The target is an LTD domain-containing protein from Adineta.

Target sequence: MEMNTNIDANASEQSNEIQAKPTVQRSAKGPVCIDECSFDGKYIQLANTSALKDADLSGWCLVRSIDNAPEISFTMPANCKLEKRKTVRIYAGNQDGGKSSCDLVSSDFDTWGVGHVIVTRLLNRDKDEKAVHIQRFLS

Starting antibody Fv, numbered sequentially along each chain: VH: QVQLQESGPGLVKPSQTLSLTCSFSGFSLSTNLYGVGWIRQPSGKGLEWLAYIKSKGVIRYNPSLKSRLTISKDTSKNQVSLKITSVTAADTAVYFCARQDGHRFDYWGQGTLVTVSS VL: DIQMTQSTSSLSASVGDRVTITCRASQRILGLLAWYQQKPGKAVKLLIYYANILKSGVPSRFSGSGSGTDYTLTISSLQQEDFATYFCQQEYSDPLTFGQGTKLEIK

Backbone model:
């Protein structure tokens, strides 16, 4: 199952003031994908596209590199299940996504970050890369 | 600075076991991200992936060679070893080790030639 | 297993030329493709991963493109140090497989 979605912040101007217009490339090697990465570094959203099976994400790891800087990472907690056809957001900082909403919060960093080339990877417990999400912001 | 270096016997007789060691610096297999893989190249030919081992001890082998390959690591020495049993002339190649990130190899050693000859 | 094909084994070019090297996968690989540069007596160097992302320290004259099964490496203005053999590698599944290489030679 392959999905290549290009999401652009729509602006093209002759001036040197260029509105951010990201292109997005993503792929997944199974039902769990990186569905959305917020442009402001607040959250990463995962989706389980399976109609049939929940996904056990316990110990899976999100890893982000911005402009080739050293990666930051978040490891899913124990008992982390993403139900069939559901999504989960992983927020940066002290923002409480709430147990009632099934969202998660990383307290290890205040932002997922922003930059020109942002690569987000989802690794399983064996460190096999199961999904990739790439944002390119044109200068 | 990430560096890897292969060491091996140079010459191995047919039917013997080829043993290779990759010594590396600038990263550790105690982290959750990296692995070390082995790739070989017969003279004038393409690259063939052999095996990799990751920081959590996960091992993968090329299925065409799996019965003859053993990969292991010594995390405290920053070393990864590969053994190939029952070698033949077809195993003559330059052998590379490389750091694995995801499913790609971002830093390579310079390679070591191994010749299988009577 | 996924076969990677580089249909051109050798390519002649001059300094300053724009050069394109192609790679085809036997199935769709979702943009999960790396390019490597190999020179005699030197370590192999990763240039590009995920089809179009430059590795840190790689000159901007290198670029990658492609999707599905068809991928390209482009050098926009060839430099003396770019004469080498170039390999593609699919990052999609084990066994990890490489193209047979394209040798870029001085015309």
């Amino acid at each position: 199952m392959e999905m290549n979605t290009n999401i652009d912040a729509n602006a093209s101007e002759q001036s040197n003031e260029i509105q951010a217009k990201p292109t997005v490339q993503r792929s997944a090697k199974g039902p769990v994908c990186i569905d959305e990465c917020s442009f402001d570094g607040k959250y990463i959203q995962l989706a389980n596209t399976s109609a049939l099976k929940d996904a056990d994400l316990s110990g899976w790891c999100l890893v982000r590199s911005i402009d080739n800087a050293p990666e930051i990472s978040f490891t899913m907690p124990a008992n982390c299940k993403l139900e069939k056809r559901k999504t989960v957001r992983i927020y940066a900082g002290n923002q409480d996504g709430g147990k009632s909403s099934c969202d998660l919060v990383s307290s290890d960093f205040d932002t997922w970050g922003v930059g020109h080339v942002i690569v987000t990877r989802l690794l399983n417990r064996d460190k096999d890369e199961k999904a990739v999400h790439i944002q390119r912001f044109l200068s | 600075q990430v560096q890897l270096q292969e060491s091996g016997p140079g010459l191995v007789k047919p039917s013997q076991t080829l043993s290779l060691t990759c010594s590396f610096s600038g990263f550790s297999l105690s982290t959750n991200l990296y692995g070390v893989g082995w790739i070989r190249q017969p003279s004038g030919k393409g690259l063939e992936w052999l095996a990799y081992i990751k920081s959590k001890g996960v091992i993968r082998y090329n299925p065409s060679l799996k019965s003859r390959l053993t990969i292991s690591k010594d995390t405290s020495k920053n070393q990864v070893s590969l053994k190939i049993t029952s070698v033949t002339a077809a195993d003559t190649a330059v052998y590379f080790c490389a750091r694995q990130d995801g499913h790609r190899f971002d830093y390579w050693g310079q390679g070591t030639l191994v010749t299988v000859s009577s | 297993d996924i076969q990677m094909t580089q249909s051109t084994s050798s390519l002649s070019a001059s300094v300053g030329d724009r050069v394109t090297i192609t790679c085809r996968a036997s199935q769709r690989i979702l943009g999960l493709l790396a390019w490597y540069q190999q020179k005699p007596g030197k370590a192999v160097k990763l240039l590009i991963y995920y089809a179009n992302i430059l590795k840190s320290g790689v000159p901007s004259r290198f670029s990658g493109s492609g999707s599905g099964t068809d991928y390209t490496l482009t050098i926009s203005s060839l430099q003396q140090e770019d004469f080498a053999t170039y390999f593609c590698q699919q990052e999609y599944s084990d066994p990890l497989t490489f193209g047979q290489g394209t040798k870029l030679e001085i015309k």

All structures and binding outcomes here are computed predictions, not measurements.

## Variant 1: heavy G102F

G102F, in CDR-H3, is predicted to weaken binding sharply. Heavy Gly102 just grazes target Arg121 and Glu129, and with phenylalanine there is no reliable model of the complex. A ring probably has no room here. The starting design remains the baseline.

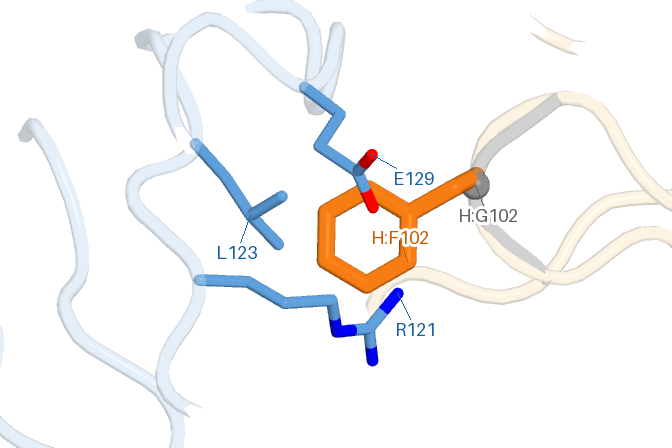
Heavy G102F overlaid on the baseline pose near target Arg121, Leu123 and Glu129, with the old residue gray, the new one orange and the target's residues blue. The close-ups each come from a single predicted structure, whose polar contacts are dashed; the text goes by what most predictions agree on, which may be fewer bonds.

## Variant 2: heavy K56N

K56N, in CDR-H2, is predicted to boost binding and becomes the baseline. Lysine only brushes target Lys127, whereas asparagine hydrogen-bonds to the backbone of target Arg125. Heavy Arg60 also gains a salt bridge to target Asp126. A short, neutral amide plausibly fits this loop better than a long side chain bringing positive charge toward another lysine.

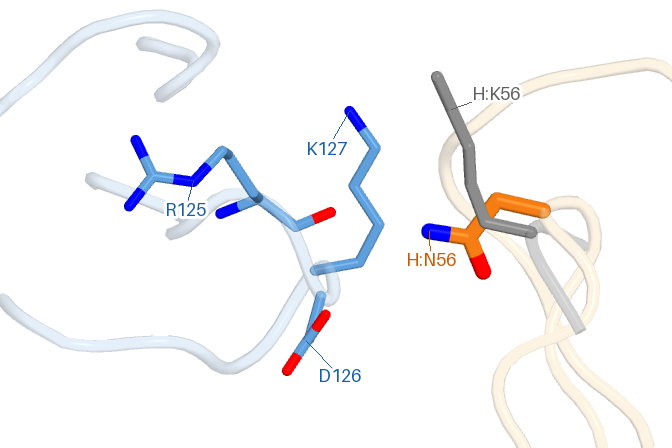
Heavy K56N beside target Arg125, Asp126 and Lys127.

## Variant 3: heavy L33I

The CDR-H1 substitution L33I is superior by the score and is carried forward. Both isomers pack against hydrophobic target Val63 and Leu123. Elsewhere, light Tyr50 gains a hydrogen bond to target Arg121, while heavy His103 loses its packing with target Asp128 and Glu129. This exchange doesn't clearly explain the gain.

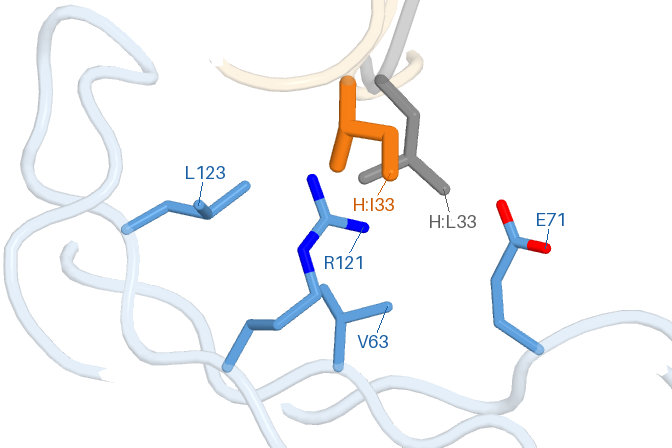
Heavy L33I with target Val63, Glu71, Arg121 and Leu123.

## Variant 4: heavy R60Y

With R60Y in CDR-H2, predicted binding diminishes greatly, so arginine stays. Heavy Arg60 forms salt bridges with target Asp126 and Asp128, while tyrosine holds no lasting contact. The likely problem is that a neutral ring cannot replace the positive charge facing this acidic pair.

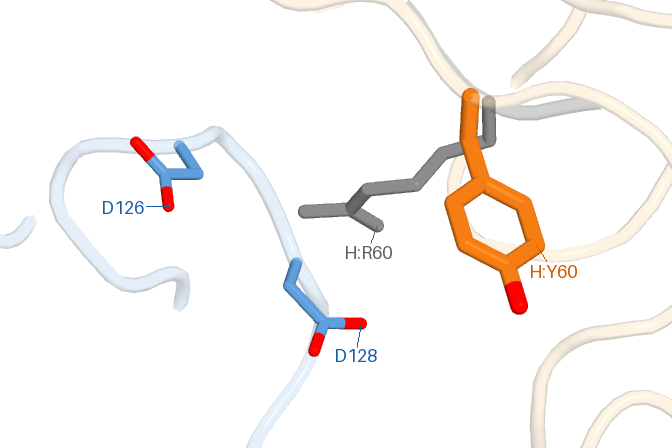
Heavy R60Y with target Asp126 and Asp128.

## Variant 5: heavy K54Q

K54Q, also in CDR-H2, is far inferior by the score and is dropped. Heavy Lys54 hydrogen-bonds to the target backbone at Asp126 and Lys127, lies against Lys127 and forms a salt bridge with Asp128. The glutamine variant yields no trustworthy pose. Since glutamine can still donate hydrogen bonds, lysine's charge or reach seems to matter.

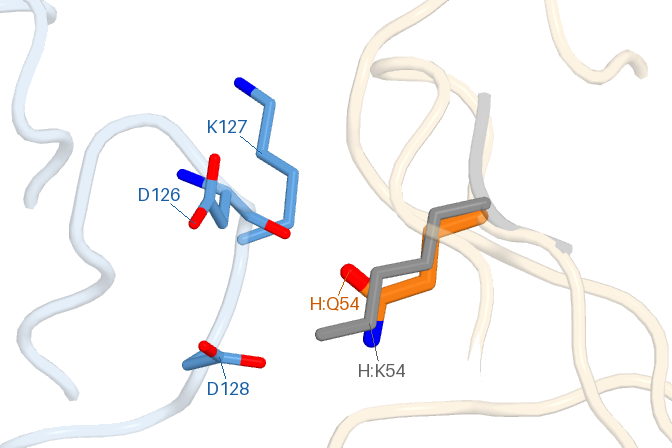
Heavy K54Q overlaid on the baseline pose near target Asp126, Lys127 and Asp128.

## Variant 6: light L30H

L30H, in CDR-L1, leaves predicted binding about the same, and the baseline stands. Leucine rests against target Ser27, which histidine hardly reaches, suggesting that this packing contributes little.

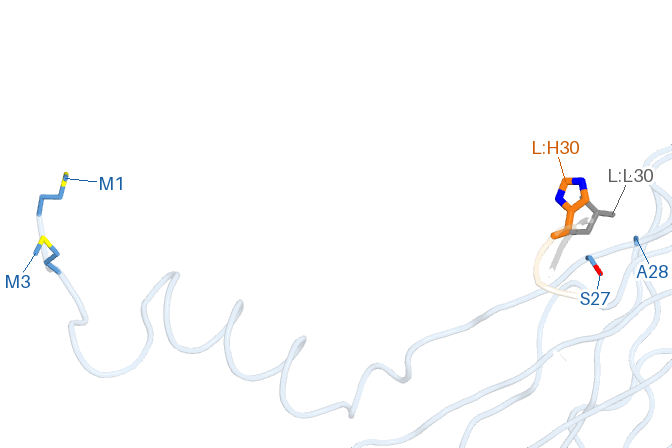
Light L30H with target Met1, Met3, Ser27 and Ala28.

## Variant 7: heavy Y34H

Y34H, in CDR-H1, scores roughly level with the baseline and isn't kept. Tyrosine hydrogen-bonds to target Glu71, while histidine has no consistent target partner. That bond appears dispensable, perhaps because water can satisfy the carboxylate instead.

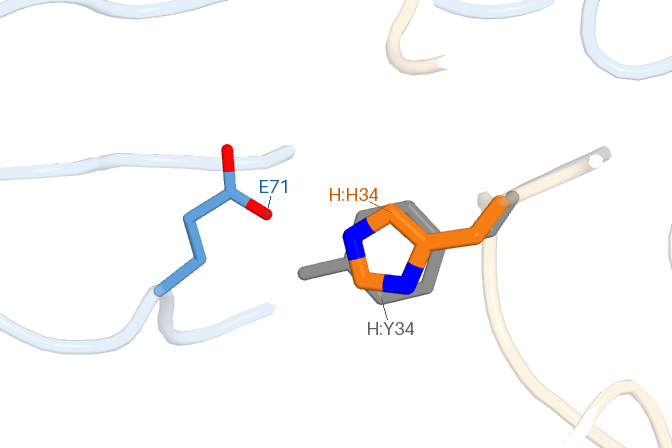
Heavy Y34H with target Glu71.

## Variant 8: heavy N56Y

N56Y, in CDR-H2, is predicted to diminish binding severely, so asparagine remains. The amide that bonds to the backbone of target Arg125 is gone, and the complex can't be modelled with confidence. With both lysine and tyrosine trailing asparagine, this site seems to favor a compact polar group.

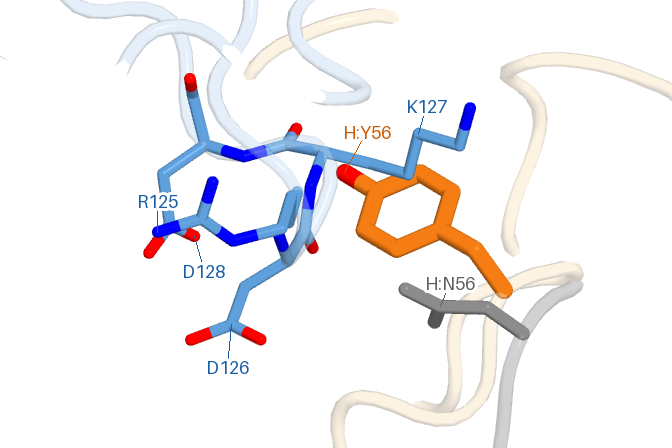
Heavy N56Y overlaid on the baseline pose near target Arg125 through Asp128.

## Variant 9: heavy N32W

The CDR-H1 substitution N32W is predicted to weaken binding and is set aside. Asparagine only skims target Lys127, while tryptophan packs against target Cys61, Val63, Ser73, Leu123 and Lys127. However, heavy Ile33 loses its hold on target Val63 and Leu123, and light Tyr50 loses its hydrogen bond to target Arg121. The indole may simply displace a neighbor better suited to that patch.

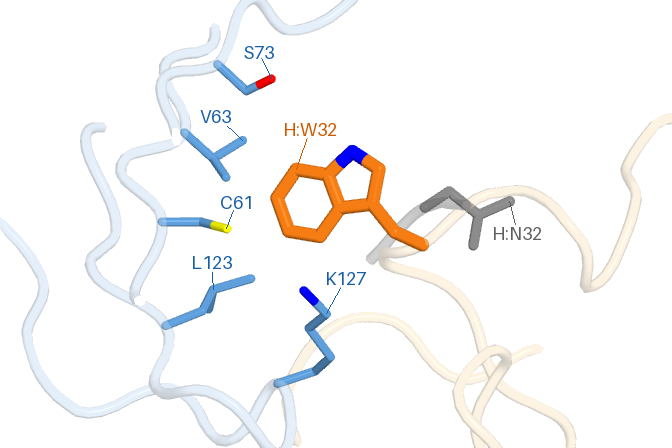
Heavy N32W with target Cys61, Val63, Ser73, Leu123 and Lys127.

## Variant 10: heavy Y52F

Predicted binding is essentially unchanged by Y52F in CDR-H2, and the baseline holds. Tyrosine makes marginal contact with target Asp128, and phenylalanine makes none that persists. Several contacts shift elsewhere, but the hydroxyl looks unimportant.

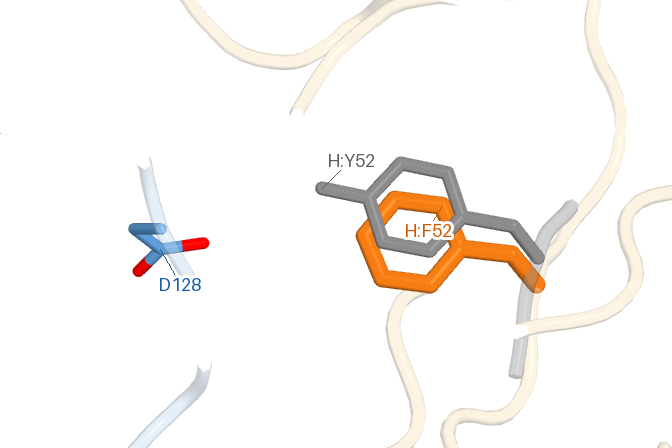
Heavy Y52F with target Asp128.

## Variant 11: light L32W

L32W, in CDR-L1, is predicted to strengthen binding and joins the baseline. Leucine only lightly touches target Ser27, Lys29, Glu129 and Val132. Tryptophan packs against all of these plus target Lys130 and Ala131, and hydrogen-bonds to Ser27. Its broad ring probably fills space that leucine leaves open along the strands.

Meanwhile, heavy Arg104 gains a salt bridge to target Glu129, and heavy His103 again packs against target Asp128. There are possible costs too: heavy Asp101 now sits near the like-charged target Glu129, and heavy Ile33 loses contact with target Val63.

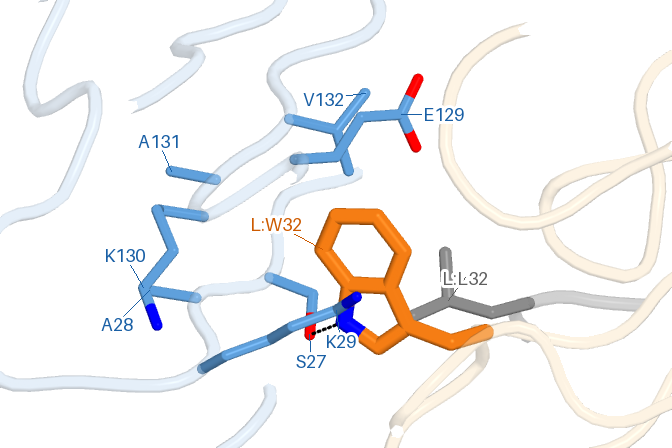
Light L32W with target Ser27 through Lys29 and Glu129 through Val132.

## Variant 12: light W32H

W32H, at the same position, is inferior by the score, so tryptophan stays. Histidine keeps the hydrogen bond to target Ser27 but packs only against target Lys29. This suggests that tryptophan's advantage depends on its larger surface, and that the hydrogen bond alone isn't enough.

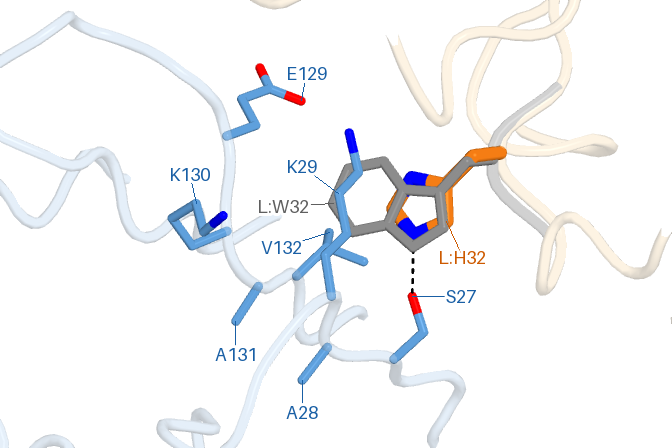
Light W32H with target Ser27 through Lys29 and Glu129 through Val132.

## Variant 13: light Y92E

Y92E, in CDR-L3, has little effect on predicted binding and isn't adopted. The ring's packing against target Lys29 disappears, but the binder's backbone hydrogen bond to that residue survives. The main chain may be what counts here.

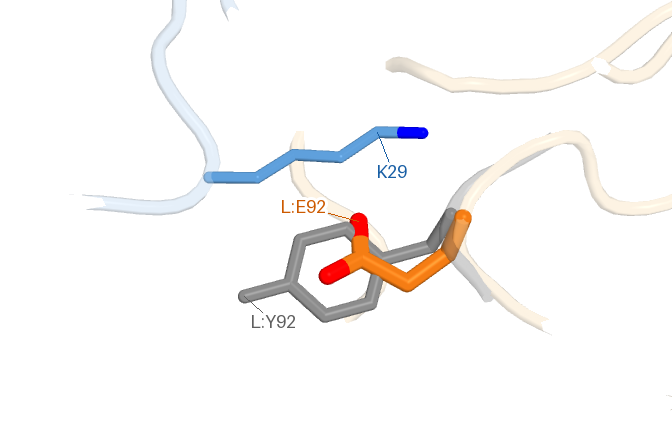
Light Y92E with target Lys29.

## Variant 14: heavy G102D

G102D, in CDR-H3, is predicted to weaken binding drastically, and glycine is retained. Glycine sits just within reach of target Arg121 and Glu129, whereas aspartate gives no dependable pose. An aromatic and an acidic side chain both fail, which points to tight space or a backbone shape that needs glycine.

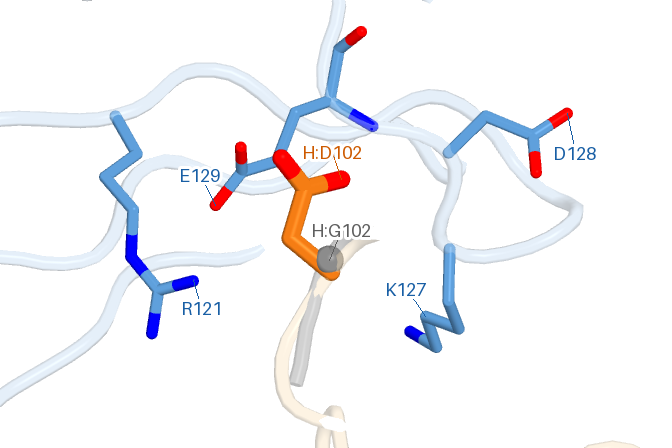
Heavy G102D overlaid on the baseline pose near target Arg121, Lys127, Asp128 and Glu129.

## Variant 15: heavy S55A

S55A, in CDR-H2, is comparable by the score, leaving the baseline as it is. Neither serine nor alanine keeps contact with the target, which fits a neutral result.

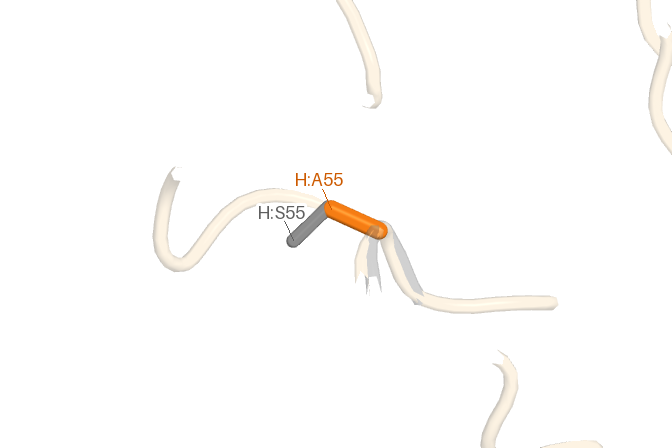
Heavy S55A, with no target residue close enough to draw.

## Variant 16: light N52D

N52D, in CDR-L2, is predicted to bind about as well as the baseline and isn't carried forward. Asparagine hydrogen-bonds to target Gln25 and Arg136, and aspartate trades those bonds for a salt bridge with Arg136. The exchange appears roughly even.

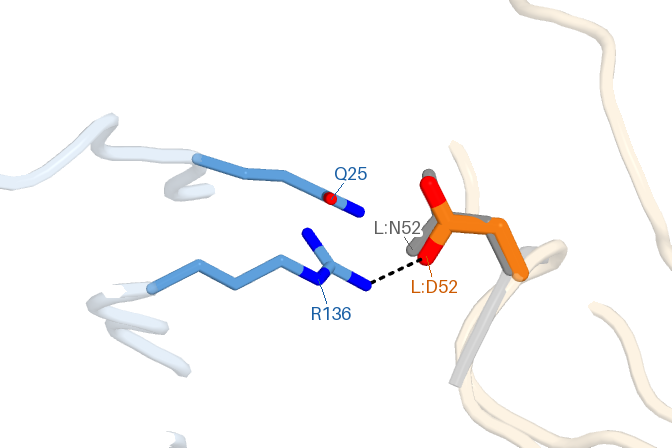
Light N52D with target Gln25 and Arg136.

## The final design and what the target favors

The best design carries heavy K56N, heavy L33I and light L32W. It is far superior to the start by the score, and its interface is modelled with confidence.

Final sequence: VH: QVQLQESGPGLVKPSQTLSLTCSFSGFSLSTNIYGVGWIRQPSGKGLEWLAYIKSNGVIRYNPSLKSRLTISKDTSKNQVSLKITSVTAADTAVYFCARQDGHRFDYWGQGTLVTVSS VL: DIQMTQSTSSLSASVGDRVTITCRASQRILGWLAWYQQKPGKAVKLLIYYANILKSGVPSRFSGSGSGTDYTLTISSLQQEDFATYFCQQEYSDPLTFGQGTKLEIK

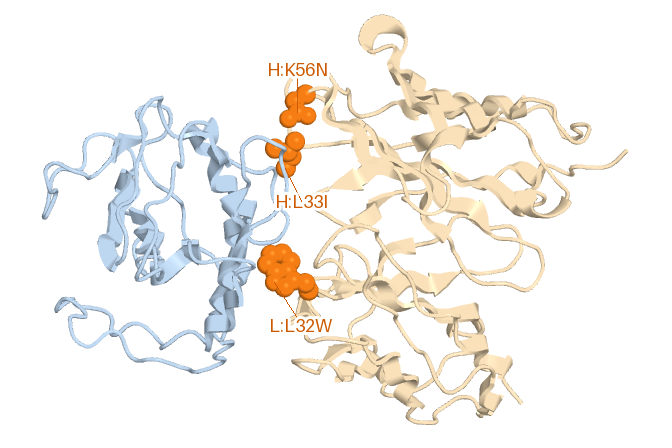
The whole final complex, with the target pale blue, the binder pale orange and side chains that differ from the start as orange spheres.

Against the target loop from Arg125 to Asp128, the predictions favor positive charge at heavy Lys54 and Arg60, plus a compact hydrogen-bonding side chain at heavy Asn56. Against the strands, they favor a large aromatic at light Trp32, and isoleucine over leucine at heavy position 33 beside target Leu123. Light Tyr50 also packs broadly, on target Val119, Arg121, Glu129, Val132 and Ile134, although no variant tests it.

The predictions argue against neutralizing heavy Lys54 or Arg60, replacing heavy Gly102, or putting bulky rings at heavy positions 32 and 56. Heavy positions 34, 52 and 55 and light positions 30, 52 and 92 each tolerate the one substitution tried, with no clear predicted gain.